# An antibody Fv against an ArsR family regulator

The starting design is an antibody Fv modelled against an ArsR family transcriptional regulator from Halobacteriales.

Target sequence: MCCCTEQTYRDWESQLDDLTPSAKFVYTVLEYEGPLTQKTLAEETRLSQRSVRSALSDLTEAGLVEERIYPADARQRLYALDTE

Starting design: VH: QVQLQESGPGLVKPSETLSLTCTVSGGSVTEGLSWWGWIRQPPGKGLEWIGSILHDVFTYYNPSLKSRVTISVDTSKNQFSLKMNSMTAADTAVYYCARSGLGLRLFSGGLGGRAFDYWGQGTLVTVSS VL: QSALTQPPSVSGAPGQRVAISCTGSSANIGRGLRIHWYQQLPRTAPKLLIYGGDKRPSGVPDRFSGSQSGTSASLVITGLQPEDEADYFCQSKDARVQAYVFGTGTKVTVL

Structure prediction before any mutation:
């Protein structure tokens, strides 16, 4: 998997310098395509479900992402940038 | 094939509230991660995005209109709606409802954002005393 | 208020090539953000014409093409037809305010 995430999103890296490349990539996808489920994030990024889950955990812990229950399937969550 | 149809009054008095409804057929307002949006166009002028809603869970509004706009979903009727308070003559426009879904796979097309792939035919709203 | 500037009008004779620019900034097109294009025939709703900068939805002729480089995007119509006379809008997202932004619009006139 050649994701070149750091090169594609270089202009945004200054705000995310403390995060892994996968977390930066997930953050950027949420910035422009969110809110999304973990499943859709894996599809959009081509990261594994495990990598997406780890990235979302890191982003939530950093206060950058919020989650809500996904109404169509309560076993899933919707993730969006935390604007507050 | 998804189809959208706006309905509501064509004439609104100044200072009153506009209420429009978009009826969705050939698909569901709860389908996947599609966004349901409102866009307007003053006669002879350009397009202005008003706001969009996902699953009645997330709603984003144009910052210039946010203070007087509410978008909501009625899943039982397969509809979504626009309320816009304090209408003025400057709000005279054709109002469109539209759907935007996930358009691009990142690895096949780059960071694309969401495109409005289905539009209603539009409804003219005139604000006049 | 628009972050995307287009020429107000362009014109060409049938069969000619016309190009429509959409000038953004380092905050949108310059970050690699892909632009979408809409065609609006007279007295009709807009229709998605190009998405993701260069992709055509089913049913859009290959004489329509899009590209982007630097802080600008371009829609090119080759083999101009009378039915191409319409308004054309580009569209992007302003992530700072989480808002969709349409370009100022370009009227294409077929001579």
């Amino acid at each position: 998997m050649c994701c070149c995430t750091e090169q594609t999103y270089r202009d945004w890296e200054s705000q995310l310098d403390d995060l892994t490349p996968s977390a930066k990539f997930v953050y950027t996808v949420l910035e422009y395509e969110g809110p999304l489920t973990q499943k859709t994030l894996a599809e959009e990024t081509r990261l594994s479900q495990r990598s997406v889950r780890s990235a979302l955990s890191d982003l939530t812990e950093a206060g950058l992402v919020e989650e809500r229950i996904y109404p169509a399937d309560a076993r899933q969550r919707l993730y969006a940038l935390d604007t507050e | 094939q998804v189809q959208l149809q706006e309905s509501g009054p064509g004439l609104v008095k100044p200072s009153e509230t506009l209420s429009l409804t978009c009826t969705v057929s050939g698909g569901s307002v709860t389908e996947g991660l599609s966004w349901w949006g409102w866009i307007r166009q003053p006669p002879g002028k350009g397009l202005e995005w008003i706001g969009s809603i996902l699953h009645d869970v997330f709603t984003y509004y144009n910052p210039s209109l946010k203070s007087r706009v509410t978008i909501s979903v009625d899943t039982s009727k397969n509809q979504f709606s626009l309320k816009m308070n304090s209408m003025t003559a400057a709000d005279t426009a054709v109002y469109y409802c539209a759907r935007s879904g996930l358009g691009l796979r990142l690895f096949s097309g780059g960071l694309g954002g969401r495109a409005f792939d289905y539009w209603g035919q539009g409804t003219l709203v005139t604000v006049s005393s | 208020q628009s972050a995307l500037t287009q020429p107000p009008s362009v014109s060409g004779a049938p069969g000619q090539r016309v190009a429509i620019s959409c000038t953004g900034s380092s905050a949108n097109i310059g970050r690699g953000l892909r632009i979408h294009w809409y065609q609006q025939l007279p007295r009709t709703a807009p229709k998605l014409l190009i998405y993701g900068g260069d992709k055509r939805p089913s049913g859009v002729p290959d004489r329509f093409s899009g590209s982007q480089s630097g802080t600008s995007a371009s829609l090119v119509i080759t083999g101009l037809q009378p039915e191409d006379e319409a308004d054309y809008f580009c569209q992007s997202k302003d992530a700072r305010v989480q808002a969709y932004v349409f370009g100022t619009g370009t009227k294409v006139t077929v001579l």

Numbering is sequential along each chain. The light chain gathers around target Glu31 and Tyr32, at the end of a helix, and CDR-H3 reaches the neighbouring Glu33. CDR-H1 and CDR-H2 cover target Pro35, Leu36 and a surface that includes Arg68, Tyr70 and Pro71. Every structure and binding outcome here comes from computation, with nothing measured.

Each step is compared with the parent sequence, the best design up to that point.

## The helix end and its neighbours

Step 1 changes light-chain arginine 31 to tryptophan in CDR-L1. The arginine forms a salt bridge with target Glu31 and a hydrogen bond to Tyr32. The predicted effect is to weaken binding greatly. No reliable pose emerges, plausibly because a bulky, neutral ring cannot replace the charge pairing.

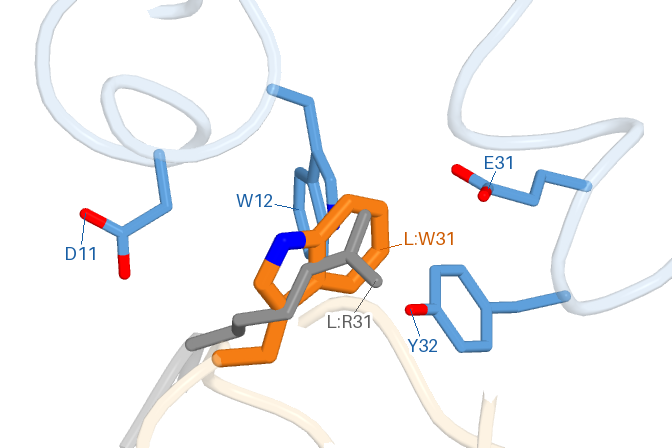
Light-chain arginine 31 to tryptophan, overlaid on the parent's pose near target Glu31 and Tyr32, with the old side chain gray, the new one orange and target residues blue. These views use one predicted model apiece and draw its polar contacts as dashes; the text counts only contacts that most of the models share.

Step 2 changes heavy-chain leucine 102 to tyrosine in CDR-H3, where the leucine grazes target Leu36 and Thr40. Our calculations indicate that the substitution is about neutral toward complex formation. The tyrosine finds no lasting contact and is not kept.

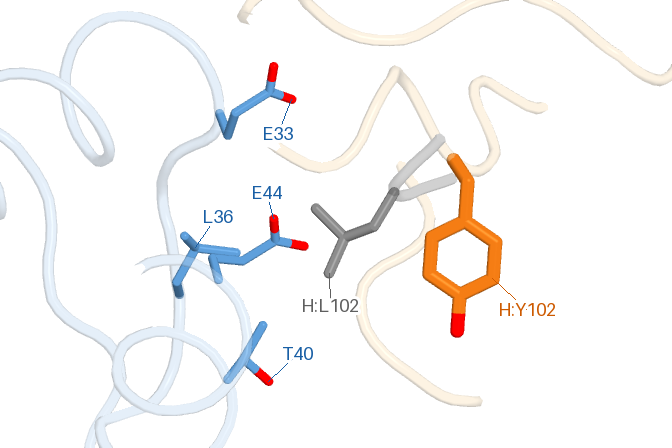
Heavy-chain leucine 102 to tyrosine, with target Glu33, Leu36, Thr40 and Glu44.

Step 3 changes light-chain lysine 93 to tryptophan in CDR-L3. The lysine donates hydrogen bonds to the backbone of target Glu31 and Tyr32. The variant's predicted affinity is far lower than the parent's, and it cannot be placed with confidence. Exposed carbonyls at a helix end favor a positive hydrogen-bond donor, a role tryptophan probably fills poorly.

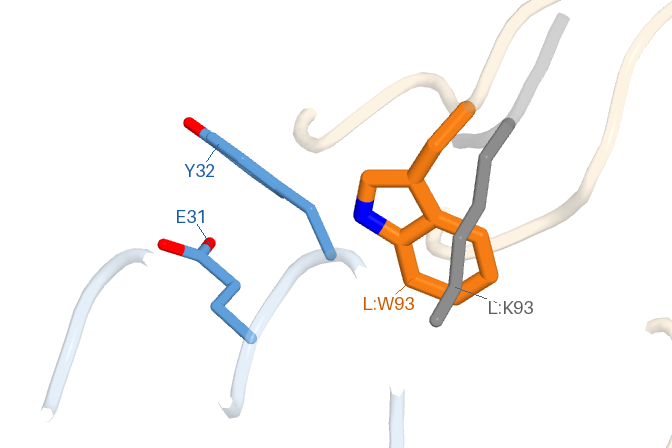
Light-chain lysine 93 to tryptophan, overlaid on the parent's pose beside target Glu31 and Tyr32.

Step 4 changes heavy-chain glycine 112 to serine and light-chain alanine 95 to leucine. The glycine, in CDR-H3, brushes target Glu33, while the alanine, in CDR-L3, rests against Glu31 and Tyr32. Introduced together, these substitutions are a predicted improvement for binding, and both enter the parent sequence.

The backbone hydrogen bond to target Glu33 now comes from heavy-chain Ser112 instead of Gly113, and light-chain Arg31 switches to a backbone hydrogen bond with Tyr32. Leucine keeps alanine's partners and may cover them more fully, but neither substitution can be credited alone.

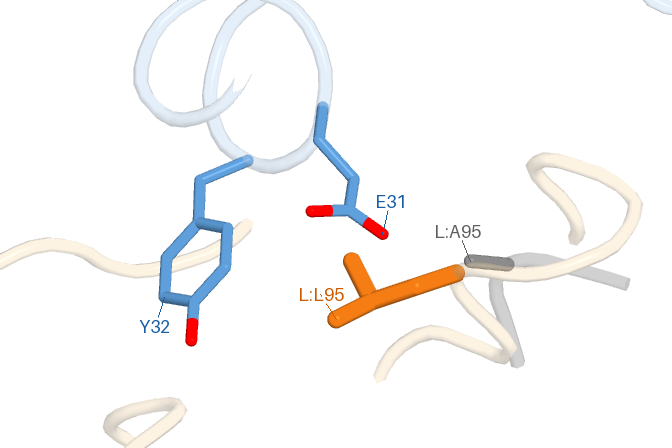
Light-chain alanine 95 to leucine, with target Glu31 and Tyr32.

## The heavy-chain loops

Step 5 changes heavy-chain phenylalanine 58 to aspartate and heavy-chain leucine 111 to tyrosine. The phenylalanine, in CDR-H2, lies against target Pro35, Glu66, Arg68, Leu78 and Ala80, and the leucine, in CDR-H3, meets Tyr32. What the pair does to predicted binding is weaken it severely, leaving no dependable pose. Putting a charge into a largely nonpolar patch is a likely cause, although the tyrosine may contribute.

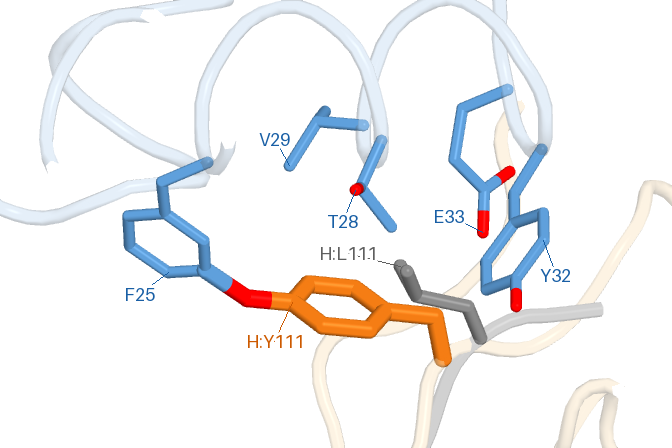
Heavy-chain leucine 111 to tyrosine, with target Phe25, Thr28, Val29, Tyr32 and Glu33.

Step 6 changes heavy-chain leucine 102 to alanine and heavy-chain leucine 104 to proline. The first lightly touches target Leu36 and Thr40, the second Glu33 and Glu44. Our calculations indicate that the pair disfavors complex formation.

Alanine makes no stable contact, and proline only skims Glu44. Light-chain Lys93 and Gln98 also lose their hydrogen bonds to the backbone of target Tyr32 and Glu31, respectively. A reshaped CDR-H3 may be disturbing the adjacent light-chain contacts.

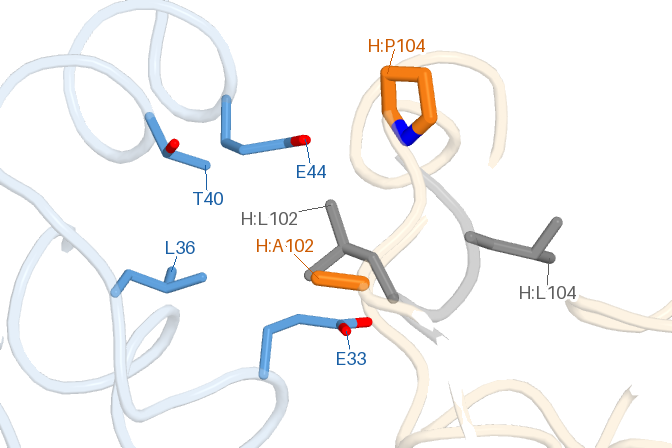
Heavy-chain leucine 102 to alanine and leucine 104 to proline, with target Glu33, Leu36, Thr40 and Glu44.

Step 7 changes heavy-chain tryptophan 35 to glutamate in CDR-H1, where the ring lies against target Pro35. The variant's predicted affinity is higher, and it becomes the parent sequence. Glutamate hardly reaches Pro35, so the contacts do not explain the gain.

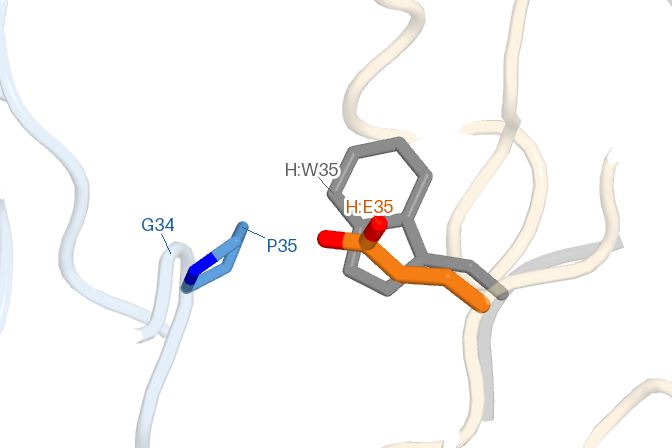
Heavy-chain tryptophan 35 to glutamate, with target Gly34 and Pro35.

Step 8 changes heavy-chain leucine 102 to tyrosine and heavy-chain serine 108 to glycine. In this parent the leucine sits against target Leu36, and the serine has no regular partner. Introduced into this binder, the pair is a neutral change for predicted binding and is not kept. Tyrosine reaches Leu36, Thr40 and Glu44, while glycine stays unengaged.

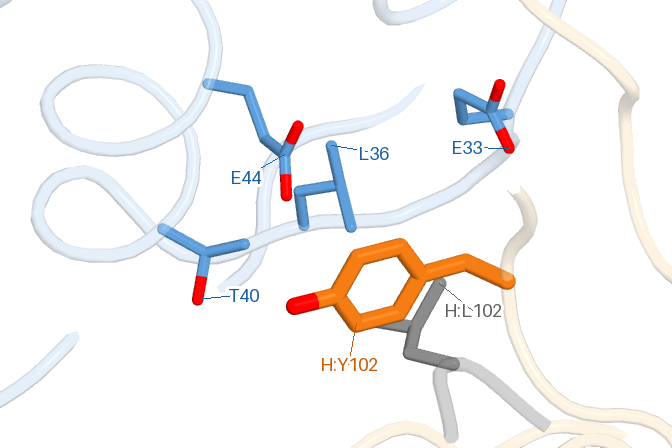
Heavy-chain leucine 102 to tyrosine, with the parent overlaid on the new pose near target Glu33, Leu36, Thr40 and Glu44.

Step 9 changes heavy-chain leucine 102 to tyrosine alone, again replacing the side chain against target Leu36. The computed effect is to leave binding about as it is, so leucine stays. The ring again extends to Thr40 and Glu44, suggesting that these added contacts bring little net benefit.

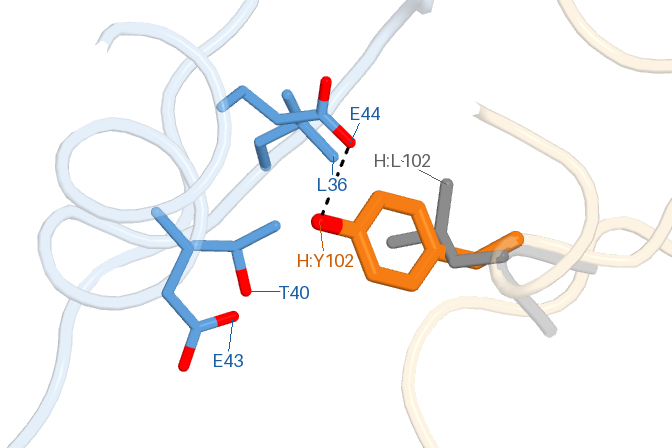
Heavy-chain leucine 102 to tyrosine, with target Leu36, Thr40, Glu43 and Glu44.

## Around target Tyr32 and Leu36

Step 10 changes heavy-chain glycine 103 to alanine and light-chain leucine 33 to valine. The glycine has no consistent target contact, and the leucine, in CDR-L1, leans on target Tyr32. Our calculations indicate that the pair is roughly neutral toward complex formation, and the parent stands. Alanine gains no partner and valine still meets Tyr32, though heavy-chain Leu33 loses contact with target Tyr70.

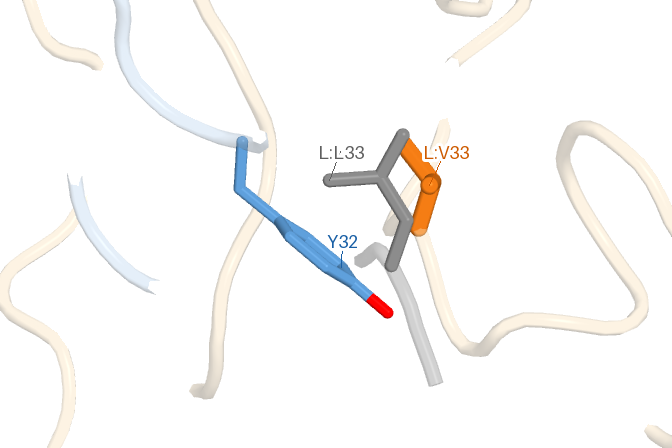
Light-chain leucine 33 to valine, with target Tyr32.

Step 11 changes only light-chain leucine 33 to valine, beside target Tyr32. The variant's predicted affinity is about the same as the parent's, and it is not adopted. Valine preserves the contact, so a shorter nonpolar side chain seems sufficient.

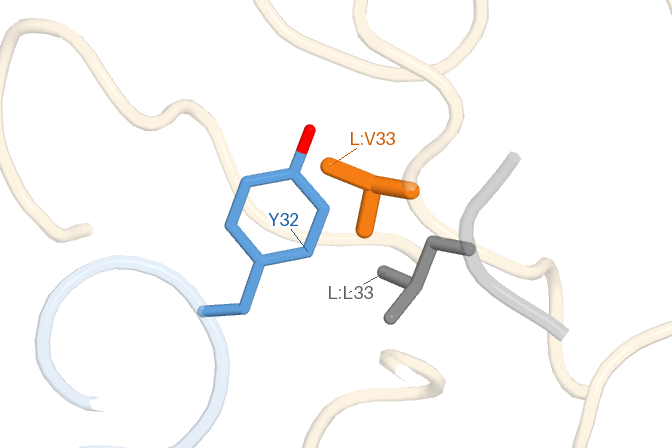
Light-chain leucine 33 to valine as a single substitution, beside target Tyr32.

Step 12 changes heavy-chain leucine 102 to tyrosine and light-chain lysine 55 to glutamate. The leucine touches target Leu36, while the lysine, in CDR-L2, has no steady partner. Together they are a neutral change for modelled binding and are not retained. Tyrosine meets Leu36 and Thr40. Glutamate stays clear of the target, which may be why the charge reversal is tolerated.

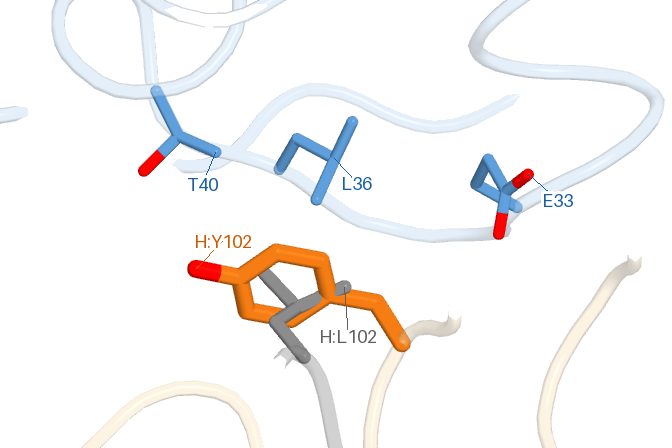
Heavy-chain leucine 102 to tyrosine, with target Glu33, Leu36 and Thr40.

Step 13 changes heavy-chain leucine 111 to phenylalanine and light-chain leucine 95 to valine. The former contacts target Val29 and Tyr32, the latter Glu31 and Tyr32. The predicted effect is to leave binding essentially unchanged, so both leucines remain.

The new residues keep those partners, phenylalanine adds target Thr28, and light-chain Arg31 returns to its original hydrogen bond with Tyr32. These nonpolar sites appear to allow some variation in size.

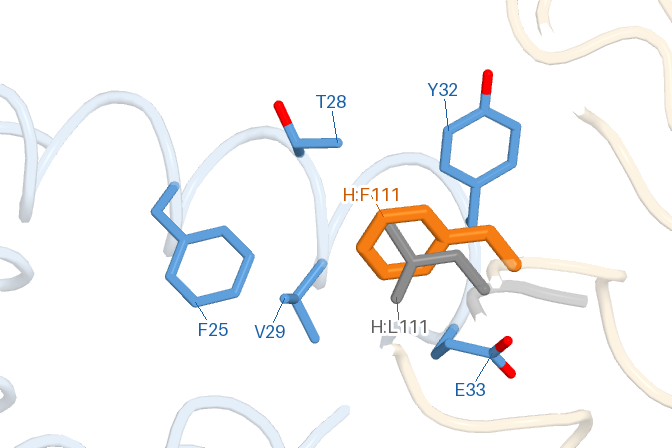
Heavy-chain leucine 111 to phenylalanine, with target Phe25, Thr28, Val29, Tyr32 and Glu33.

## The backbone of target Glu31 and Tyr32

Step 14 changes light-chain lysine 93 to glutamate, replacing the residue that hydrogen-bonds to the backbone of target Glu31 and Tyr32. Our calculations indicate that this strongly disfavors complex formation, and no convincing pose results. A carboxylate cannot donate those bonds and is probably repelled by the carbonyls and nearby glutamates.

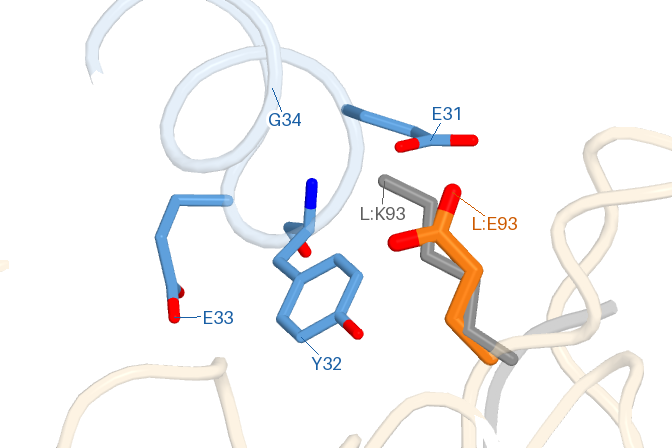
Light-chain lysine 93 to glutamate, overlaid on the parent's pose near target Glu31, Tyr32, Glu33 and Gly34.

Step 15 changes light-chain lysine 93 to glutamine, at the same backbone contact. The variant's predicted affinity is lower than the parent's, so lysine stays. Glutamine keeps the hydrogen bonds to target Glu31 and Tyr32, which may explain why it fares less badly than tryptophan or glutamate. The remaining shortfall suggests that the positive charge itself matters.

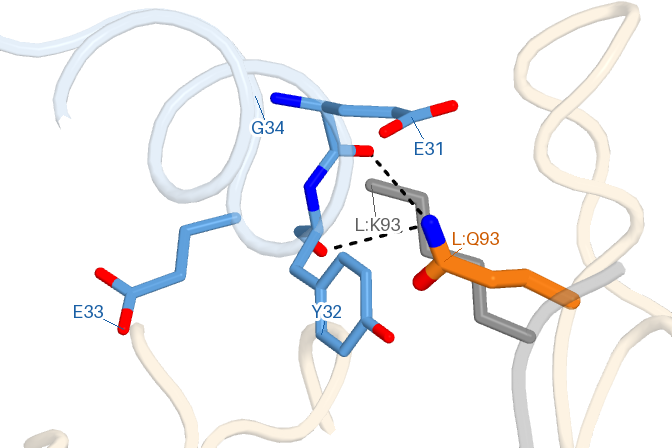
Light-chain lysine 93 to glutamine, with target Glu31, Tyr32, Glu33 and Gly34.

## The interface as a whole

The best design comes from step 7 and carries heavy-chain Glu35, heavy-chain Ser112 and light-chain Leu95. It is predicted to bind far better than the starting design, with moderate confidence in the modelled interface.

Final design: VH: QVQLQESGPGLVKPSETLSLTCTVSGGSVTEGLSEWGWIRQPPGKGLEWIGSILHDVFTYYNPSLKSRVTISVDTSKNQFSLKMNSMTAADTAVYYCARSGLGLRLFSGGLSGRAFDYWGQGTLVTVSS VL: QSALTQPPSVSGAPGQRVAISCTGSSANIGRGLRIHWYQQLPRTAPKLLIYGGDKRPSGVPDRFSGSQSGTSASLVITGLQPEDEADYFCQSKDLRVQAYVFGTGTKVTVL

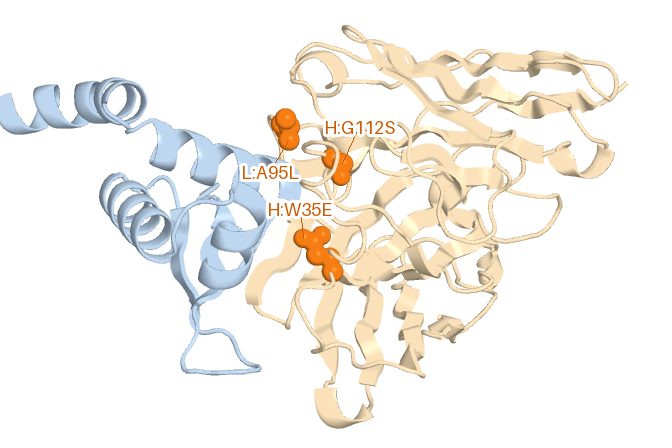
The final complex, with the target pale blue, the binder pale orange and side chains that differ from the start as orange spheres.

The predictions favor positive hydrogen-bond donors facing target Glu31 and Tyr32: arginine at light-chain 31 for the salt bridge, and lysine at light-chain 93 for the backbone carbonyls. They disfavor tryptophan at either position, glutamate at 93 and, less severely, glutamine there.

Around target Tyr32, the predictions support nonpolar side chains at light-chain 33 and 95 and heavy-chain 111, with some latitude in size. Leucine at light-chain 95 is favored in combination with serine at heavy-chain 112, beside target Glu33. Near target Pro35, glutamate is preferred to tryptophan at heavy-chain 35, while heavy-chain Phe58 appears worth keeping on the Pro35, Leu78 and Ala80 patch.

The combinations to avoid are heavy-chain Asp58 with Tyr111, and heavy-chain Ala102 with Pro104. Enlarging heavy-chain 102 to tyrosine can add contacts but brings no clear predicted gain.